# Nanobody substitutions against ribosomal protein bS6

The target is small ribosomal subunit protein bS6 from Chloroflexota.

Target sequence: MREYEMTFIITPDLEQEQIDATIEEVQKLVVSQGGQVSKTDVWGRRRLAYPIRKKREGYYVVMQMQLPPEALKELDHSLKLNESILRYLIVRTDK

Starting nanobody, numbered sequentially along the chain: QVQLVESGGGSVQAGGSLRLSCAASGRTSSINAMAWFRQAPGKERENVAVIVFGFGKTYYAESVKGRFTISRDNAKNTVYLQMNSLKPEDTAVYYCAARVEEGIISFDTDDFDYWGQGTQVTVSS

Backbone model:
Amino acid sequence: MREYEMTFIITPDLEQEQIDATIEEVQKLVVSQGGQVSKTDVWGRRRLAYPIRKKREGYYVVMQMQLPPEALKELDHSLKLNESILRYLIVRTDK
Amino acid sequence: QVQLVESGGGSVQAGGSLRLSCAASGRTSSINAMAWFRQAPGKERENVAVIVFGFGKTYYAESVKGRFTISRDNAKNTVYLQMNSLKPEDTAVYYCAARVEEGIISFDTDDFDYWGQGTQVTVSS
């Protein structure tokens, strides 16, 4: 298990229920890959410095998690396919 | 696409301070993180500090924790490295690096897409 921090931005086009569901979906994805989520910080709606997919704001979430290193490729792939997520970045934090 | 220019390097006595600057230009809106790396003679380039854009989250190599601070001026697209309590082992060429890709960062050199030319820092006994 290695420690990671993920920052992701959810499209503002969703209703709050769908935003919450997207956060839960990401948490479940981490668990399905053999990981765990130790903390989820929801920063809420923020204006973007630049448009992403023509959006000028997004819903910011920071997630602390632990994953086996071999699970990262599939997690990365799944996040790239999620149309509700405008941008994400996963940083290894125990190095 | 992205150009990085370091400044602020120089010579200083042990215990002293320096502040490095890295100005980013070009397609800076795509930058997800910026970092400082350093390379001492005969050694591999190593990560010193990383700042993740969006929230300003920072990460440090153990050897510099409590002495160095990475920070960002969003208005100027500039990242700084404040180096305090400098030691002779901090002597190196310091490089600014930027990442524009989404995905995973392990703070290795391969995780960063754009690099500056480097600025020399020399700490004498």

All structures and binding effects described here are computed predictions, not experimental measurements.

## CDR2 and CDR3 against the target's strands

Candidate 1. Binder K57 in CDR2 forms a salt bridge with target E5, and the backbone of S106 in CDR3 hydrogen-bonds to target K95. What does K57Y/S106W do?

Result: The pair is expected to hurt, and the starting design stays. The nanobody cannot be placed reliably on the target. Losing the charge pair or adding bulky rings could be responsible.

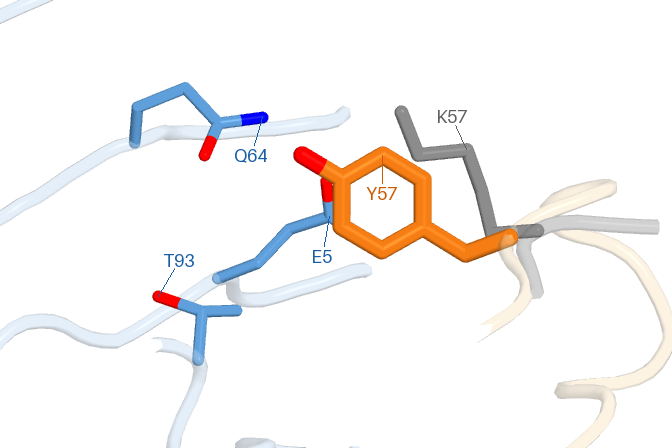
K57Y laid onto the earlier design's pose near target E5, Q64 and T93, with the old side chain gray, the new one orange and target residues blue. Dashes in these pictures mark polar contacts in a single prediction; the discussion ignores those that don't recur across predictions.

Candidate 2. Binder F55 rests on target T7, W43, Y60 and V62, while I104 meets L72, D76 and I90. How does F55I/I104F fare?

Result: It is predicted to be neutral and is not kept. I55 loses target V62, and F104 trades D76 for Y4 and R92. Both positions remain hydrophobic, so the exchanges may roughly balance.

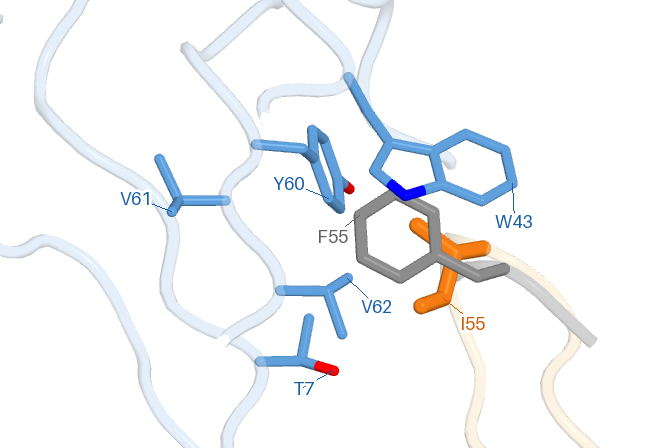
F55I with target T7, W43, Y60, V61 and V62.

Candidate 3. Binder G103 in CDR3 makes a backbone-to-backbone hydrogen bond with target I90. What follows from G103S?

Result: Predicted binding is about the same, so glycine stays. Serine preserves the bond and touches target Y88, though binder S106 loses its bond to K95. There seems to be room for a small side chain here.

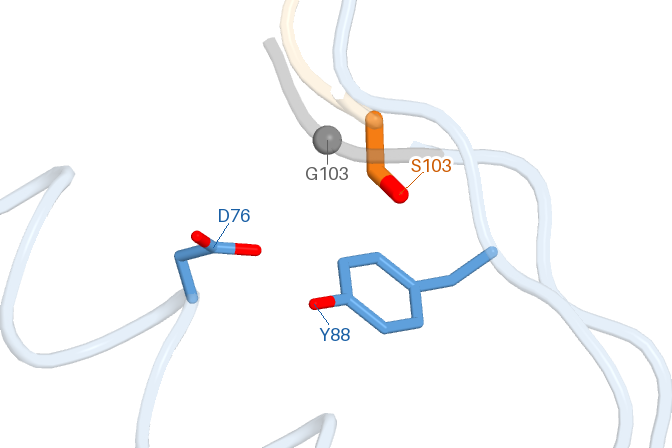
G103S with target D76 and Y88.

Candidate 4. Binder Y59 hydrogen-bonds to target E5 and touches V91. Binder I105 covers L89 and V91, pairing its backbone with I90 and R92. What is the effect of Y59A/I105V?

Result: This is a predicted loss and is set aside. No dependable binding arrangement emerges. Both substitutions shrink side chains that meet target V91, which may leave that hydrophobic surface poorly covered.

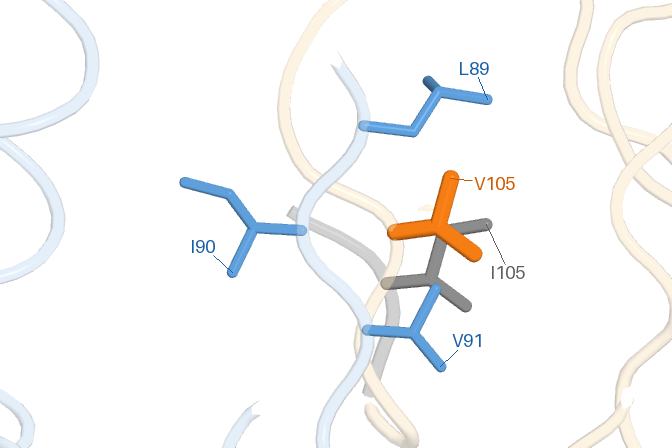
I105V with target L89, I90 and V91.

Candidate 5. Binder F55 lies against target T7, W43, Y60 and V62. What happens with F55V alone?

Result: The candidate is predicted to bind more tightly and becomes the best design so far. Valine reaches the same target residues, while binder N32 gains contact with R87 and Y59 settles against E5. Binder S106 and D108 lose their links to K95. A compact hydrophobic group may let CDR2 seat more comfortably than the ring does.

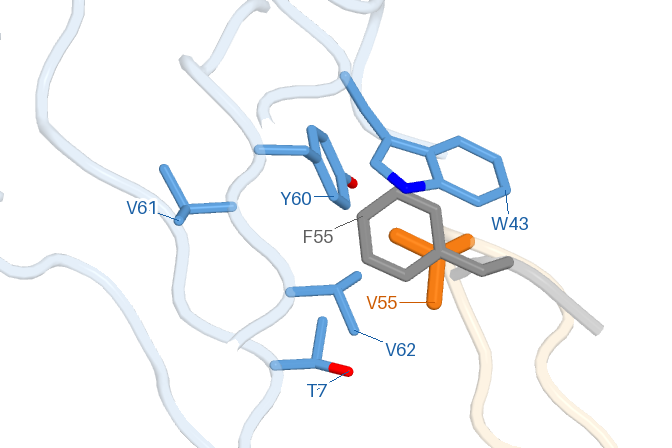
F55V with target T7, W43, Y60, V61 and V62.

Candidate 6. Binder G54 only grazes target Y60, and F107 in CDR3 leans on V91. What does G54M/F107L bring?

Result: The pair is computed to be favorable, and both substitutions carry forward. M54 reaches target T7, I9, R87 and Y88, and L107 lies against R92 and K95. Binder G103 adds a backbone bond to Y88, while I31 loses one to Y50. Flexible, nonpolar methionine plausibly fills space that glycine leaves empty, but its share of the gain is not isolated.

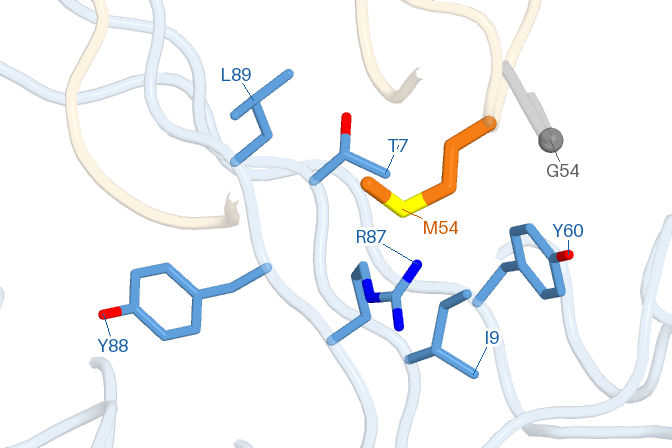
G54M with target T7, I9, Y60, R87, Y88 and L89.

## The CDR3 strand and its neighboring loops

Candidate 7. Binder E102 contacts target R87 and Y88 and hydrogen-bonds to the Y88 backbone. Binder G103 pairs with the backbones of Y88 and I90. How does E102S/G103Y compare?

Result: The predicted loss is large, and neither substitution stays. S102 has no lasting target contact. Y103 touches R87, Y88 and L89 and hydrogen-bonds to R87, but retains only the I90 backbone bond. Binder N32 loses its hydrogen bond to R87, and V55 leaves W43. The ring may disturb the neighboring loops, while serine is probably too short to replace glutamate.

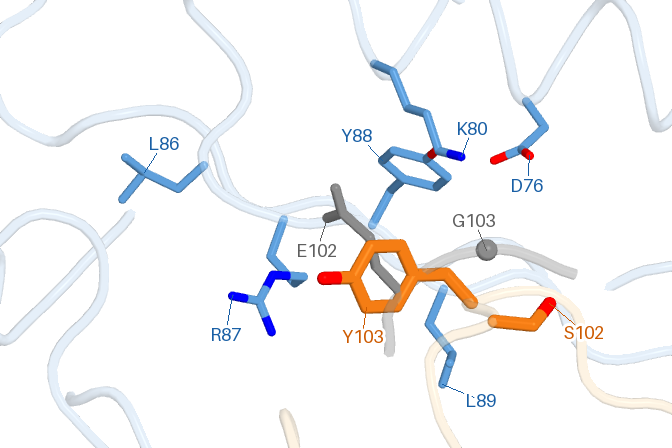
E102S/G103Y with target D76, K80, L86, R87, Y88 and L89.

Candidate 8. Binder S29 in CDR1 touches target Y50 and bonds to it through its backbone, while D108 forms a salt bridge with K95. What comes of S29F/D108A?

Result: This candidate is predicted to bind more weakly and is dropped. F29 still touches target Y50 but lacks the hydrogen bond, and A108 makes no persistent contact. Either missing polar interaction could account for the loss.

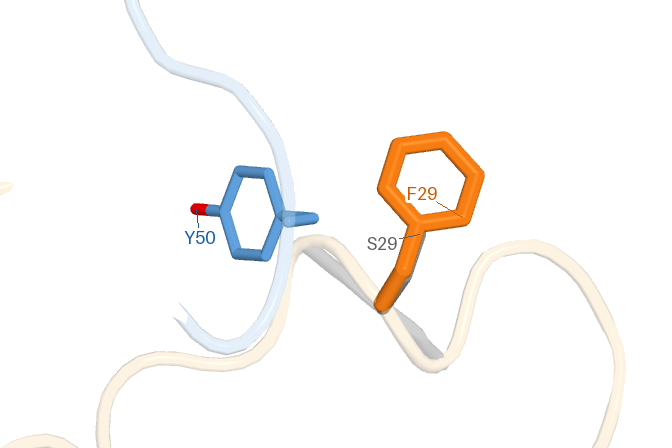
S29F with target Y50.

Candidate 9. Binder M54 contacts target T7, I9, R87 and Y88, and G103 pairs with the Y88 and I90 backbones. What does M54G/G103E do?

Result: It is predicted to be strongly deleterious and is not adopted. The modelled position of the nanobody becomes uncertain. Removing methionine presumably empties its site, and glutamate at 103 may crowd the backbone pairing or be repelled by target D76.

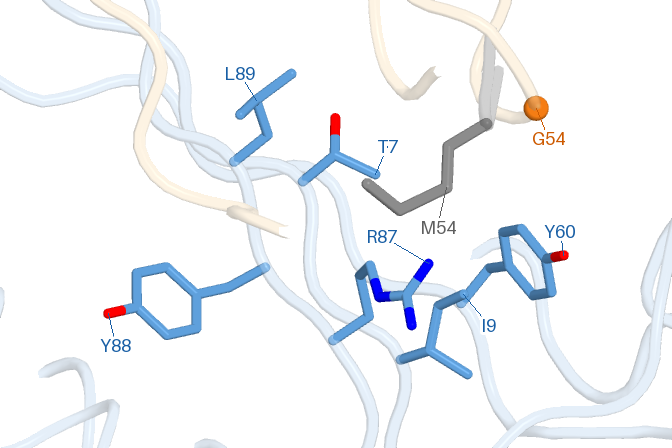
M54G laid onto the earlier design's pose, with target T7, I9, Y60, R87, Y88 and L89.

Candidate 10. Binder G103 pairs with target Y88 and I90, while S106 only brushes Y4, L72, R92 and K95. What is expected of G103Y/S106W?

Result: The pair is expected to hurt badly, so the best design so far stands. No trustworthy complex is obtained. Each substitution has already appeared in another losing pair, suggesting that large rings fit poorly at these positions, although neither is tested alone.

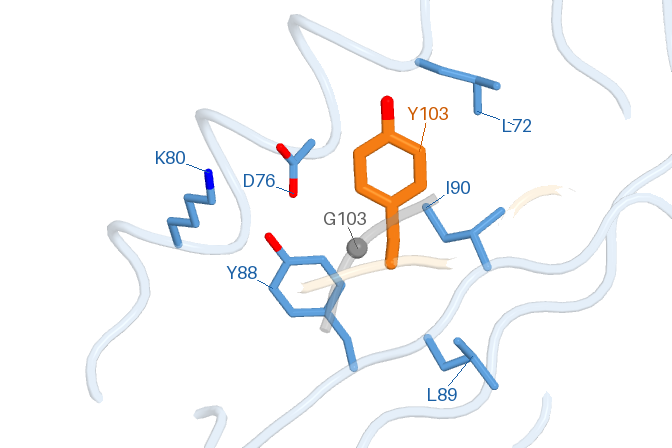
G103Y with target L72, D76, K80, Y88, L89 and I90.

Candidate 11. Binder L107 rests against target R92 and K95. How does L107M fare?

Result: It is predicted to be neutral, and leucine remains. Methionine only skims target V91 and R92. Binder S106 gains contact with R92, while G103 loses its Y88 bond and I105 its V91 contact. These shifts do not clearly explain the unchanged outcome.

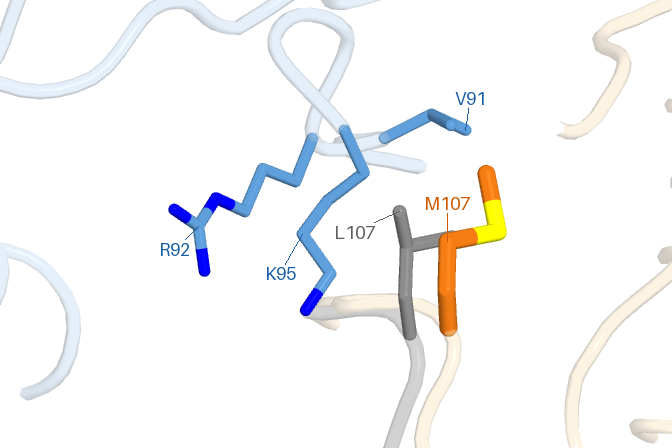
L107M with target V91, R92 and K95.

## The helix side and the rim

Candidate 12. Binder I104 lies against target I90 and the helix residues L72 and D76. Binder S106 makes only glancing contact with Y4, L72, R92 and K95. What follows from I104T/S106Q?

Result: This is a predicted gain, and the candidate becomes the best design so far. T104 keeps target L72 and I90, adds Y4 and hydrogen-bonds to D76. Q106 rests on Y4 and hydrogen-bonds to it and to R2, although binder G103 loses its Y88 bond. Threonine offers both a methyl and a hydroxyl to a mixed surface, and glutamine reaches farther than serine. Either or both may supply the benefit.

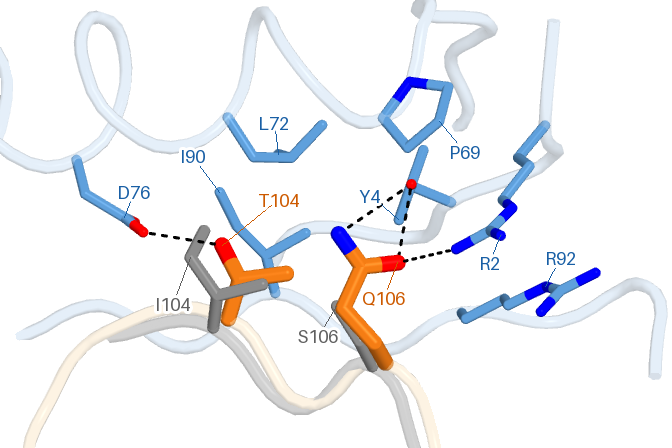
I104T/S106Q with target R2, Y4, P69, L72, D76, I90 and R92.

Candidate 13. Binder S29 now sits at the fringe of target Y50. What does S29E do?

Result: Predicted binding is essentially unchanged, and serine is retained. Glutamate also only grazes Y50, so its charge probably finds no partner.

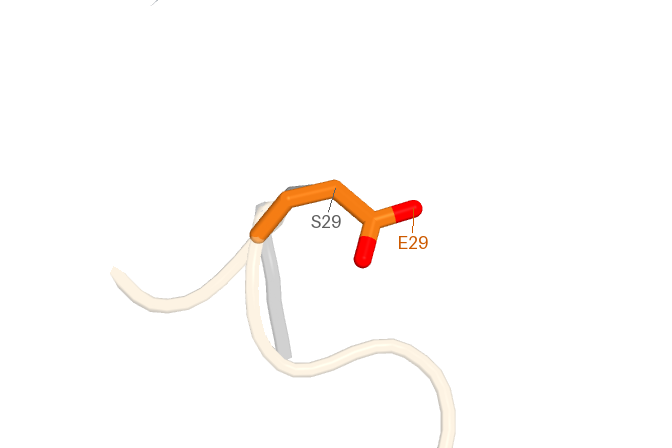
S29E, with no target residue close enough to be drawn.

Candidate 14. Binder Y59 hydrogen-bonds to target E5 and lies across E5, V91 and T93, while L107 contacts R92 and K95. What is the effect of Y59G/L107F?

Result: The pair is computed to be unfavorable and is discarded. G59 loses steady contact with the target, whereas F107 keeps R92 and K95 and adds V91. Binder V55 slips from Y60, and K57 from V62. Losing the tyrosine is a plausible cause, consistent with candidate 4, but both candidates carry another substitution.

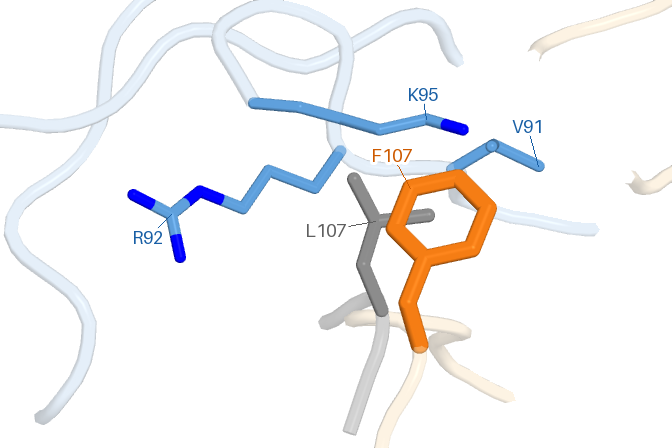
L107F with target V91, R92 and K95.

Candidate 15. Binder N32 in CDR1 hydrogen-bonds to target R87 and touches L89, and D108 pairs with K95. How does N32F/D108H compare?

Result: It is predicted to be deleterious and goes no further. F32 touches target R87 and L89 without the hydrogen bond, H108 finds no stable partner, and binder E102 loses contact with R87. Polar partners may suit these positively charged target residues better than rings do.

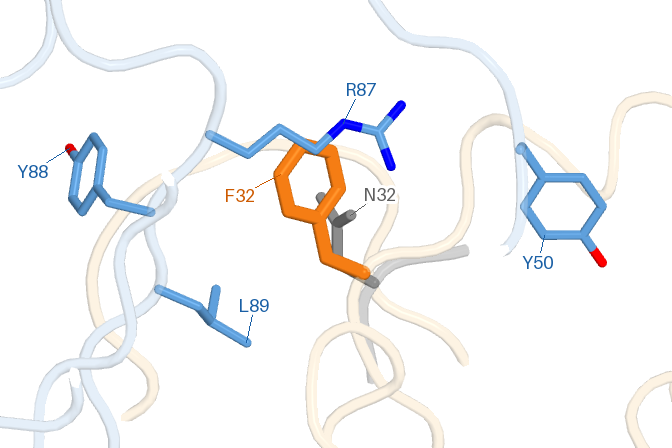
N32F with target Y50, R87, Y88 and L89.

Candidate 16. Binder V55 contacts target T7, W43 and Y60. Binder T104 touches Y4, L72 and I90 and hydrogen-bonds to D76. What happens with V55T/T104Y?

Result: The pair is predicted to be neutral, so valine and threonine stay. T55 loses target Y60. Y104 lies along L72, K73, D76 and I90, without the D76 hydrogen bond or the Y4 contact. Broader contact with the helix may offset those losses.

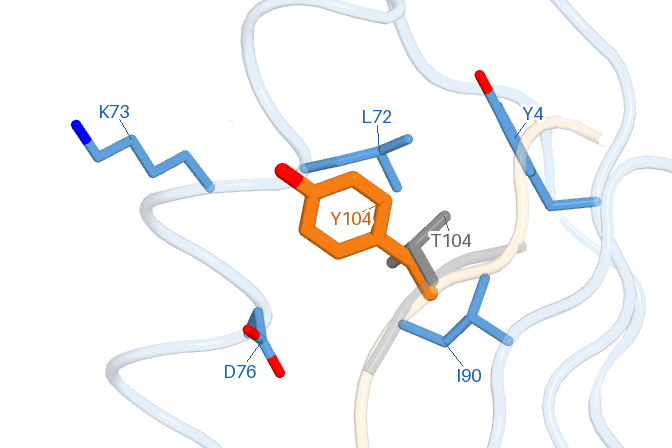
T104Y with target Y4, L72, K73, D76 and I90.

Candidate 17. Binder T104 bonds to target D76 and touches Y4, L72 and I90. Binder I105 covers L89 and V91 and pairs with the I90 and R92 backbones. What does T104L/I105K do?

Result: The candidate is predicted to bind much more weakly and is not kept. Its placement on the target is unresolved. Since position 104 accepts varied side chains elsewhere, the likelier cause is lysine bringing a charge onto hydrophobic L89 and V91.

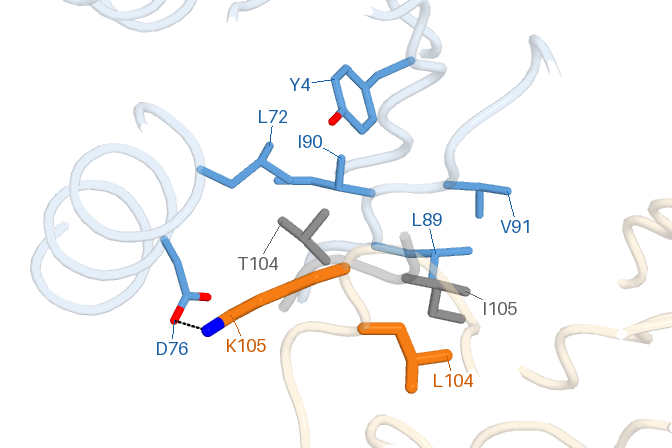
T104L/I105K with target Y4, L72, D76, L89, I90 and V91.

## What the target wants from a binder

The best design overall is candidate 12, which carries G54M/F55V/I104T/S106Q/F107L. It is predicted to bind much more tightly than the starting design, with a confidently modelled interface.

Final sequence: QVQLVESGGGSVQAGGSLRLSCAASGRTSSINAMAWFRQAPGKERENVAVIVFMVGKTYYAESVKGRFTISRDNAKNTVYLQMNSLKPEDTAVYYCAARVEEGTIQLDTDDFDYWGQGTQVTVSS

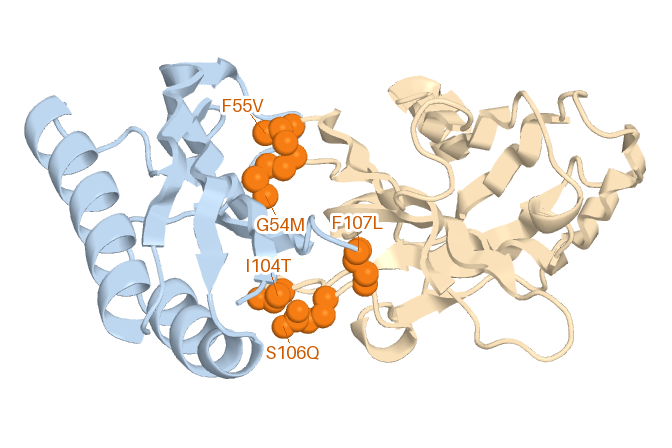
The whole final complex, with the target pale blue, the binder pale orange and side chains that differ from the start as orange spheres.

The predictions favor a CDR3 whose backbone, at G103 and I105, pairs with target I90 and R92. Binder position 103 suits glycine or serine, and 105 suits isoleucine over target L89 and V91. Position 104 is more permissive, with threonine matching both L72 and D76. Glutamine at 106 reaches target R2 and Y4, and leucine or methionine serves at 107.

In CDR2, they favor methionine at 54 near target I9 and Y88, compact valine at 55 against T7, W43 and Y60, and tyrosine at 59 across E5 and V91. Around this core, they favor keeping the polar pairings of binder N32 with target R87, K57 with E5, E102 with the Y88 backbone, and D108 with K95.

The predictions argue against tyrosine or glutamate at binder position 103, tryptophan at 106, a charged or shorter side chain at 105, and stripping the side chain from 54 or 59. These warnings come from paired substitutions, so each is less certain than the predicted benefit of F55V, which is tested alone.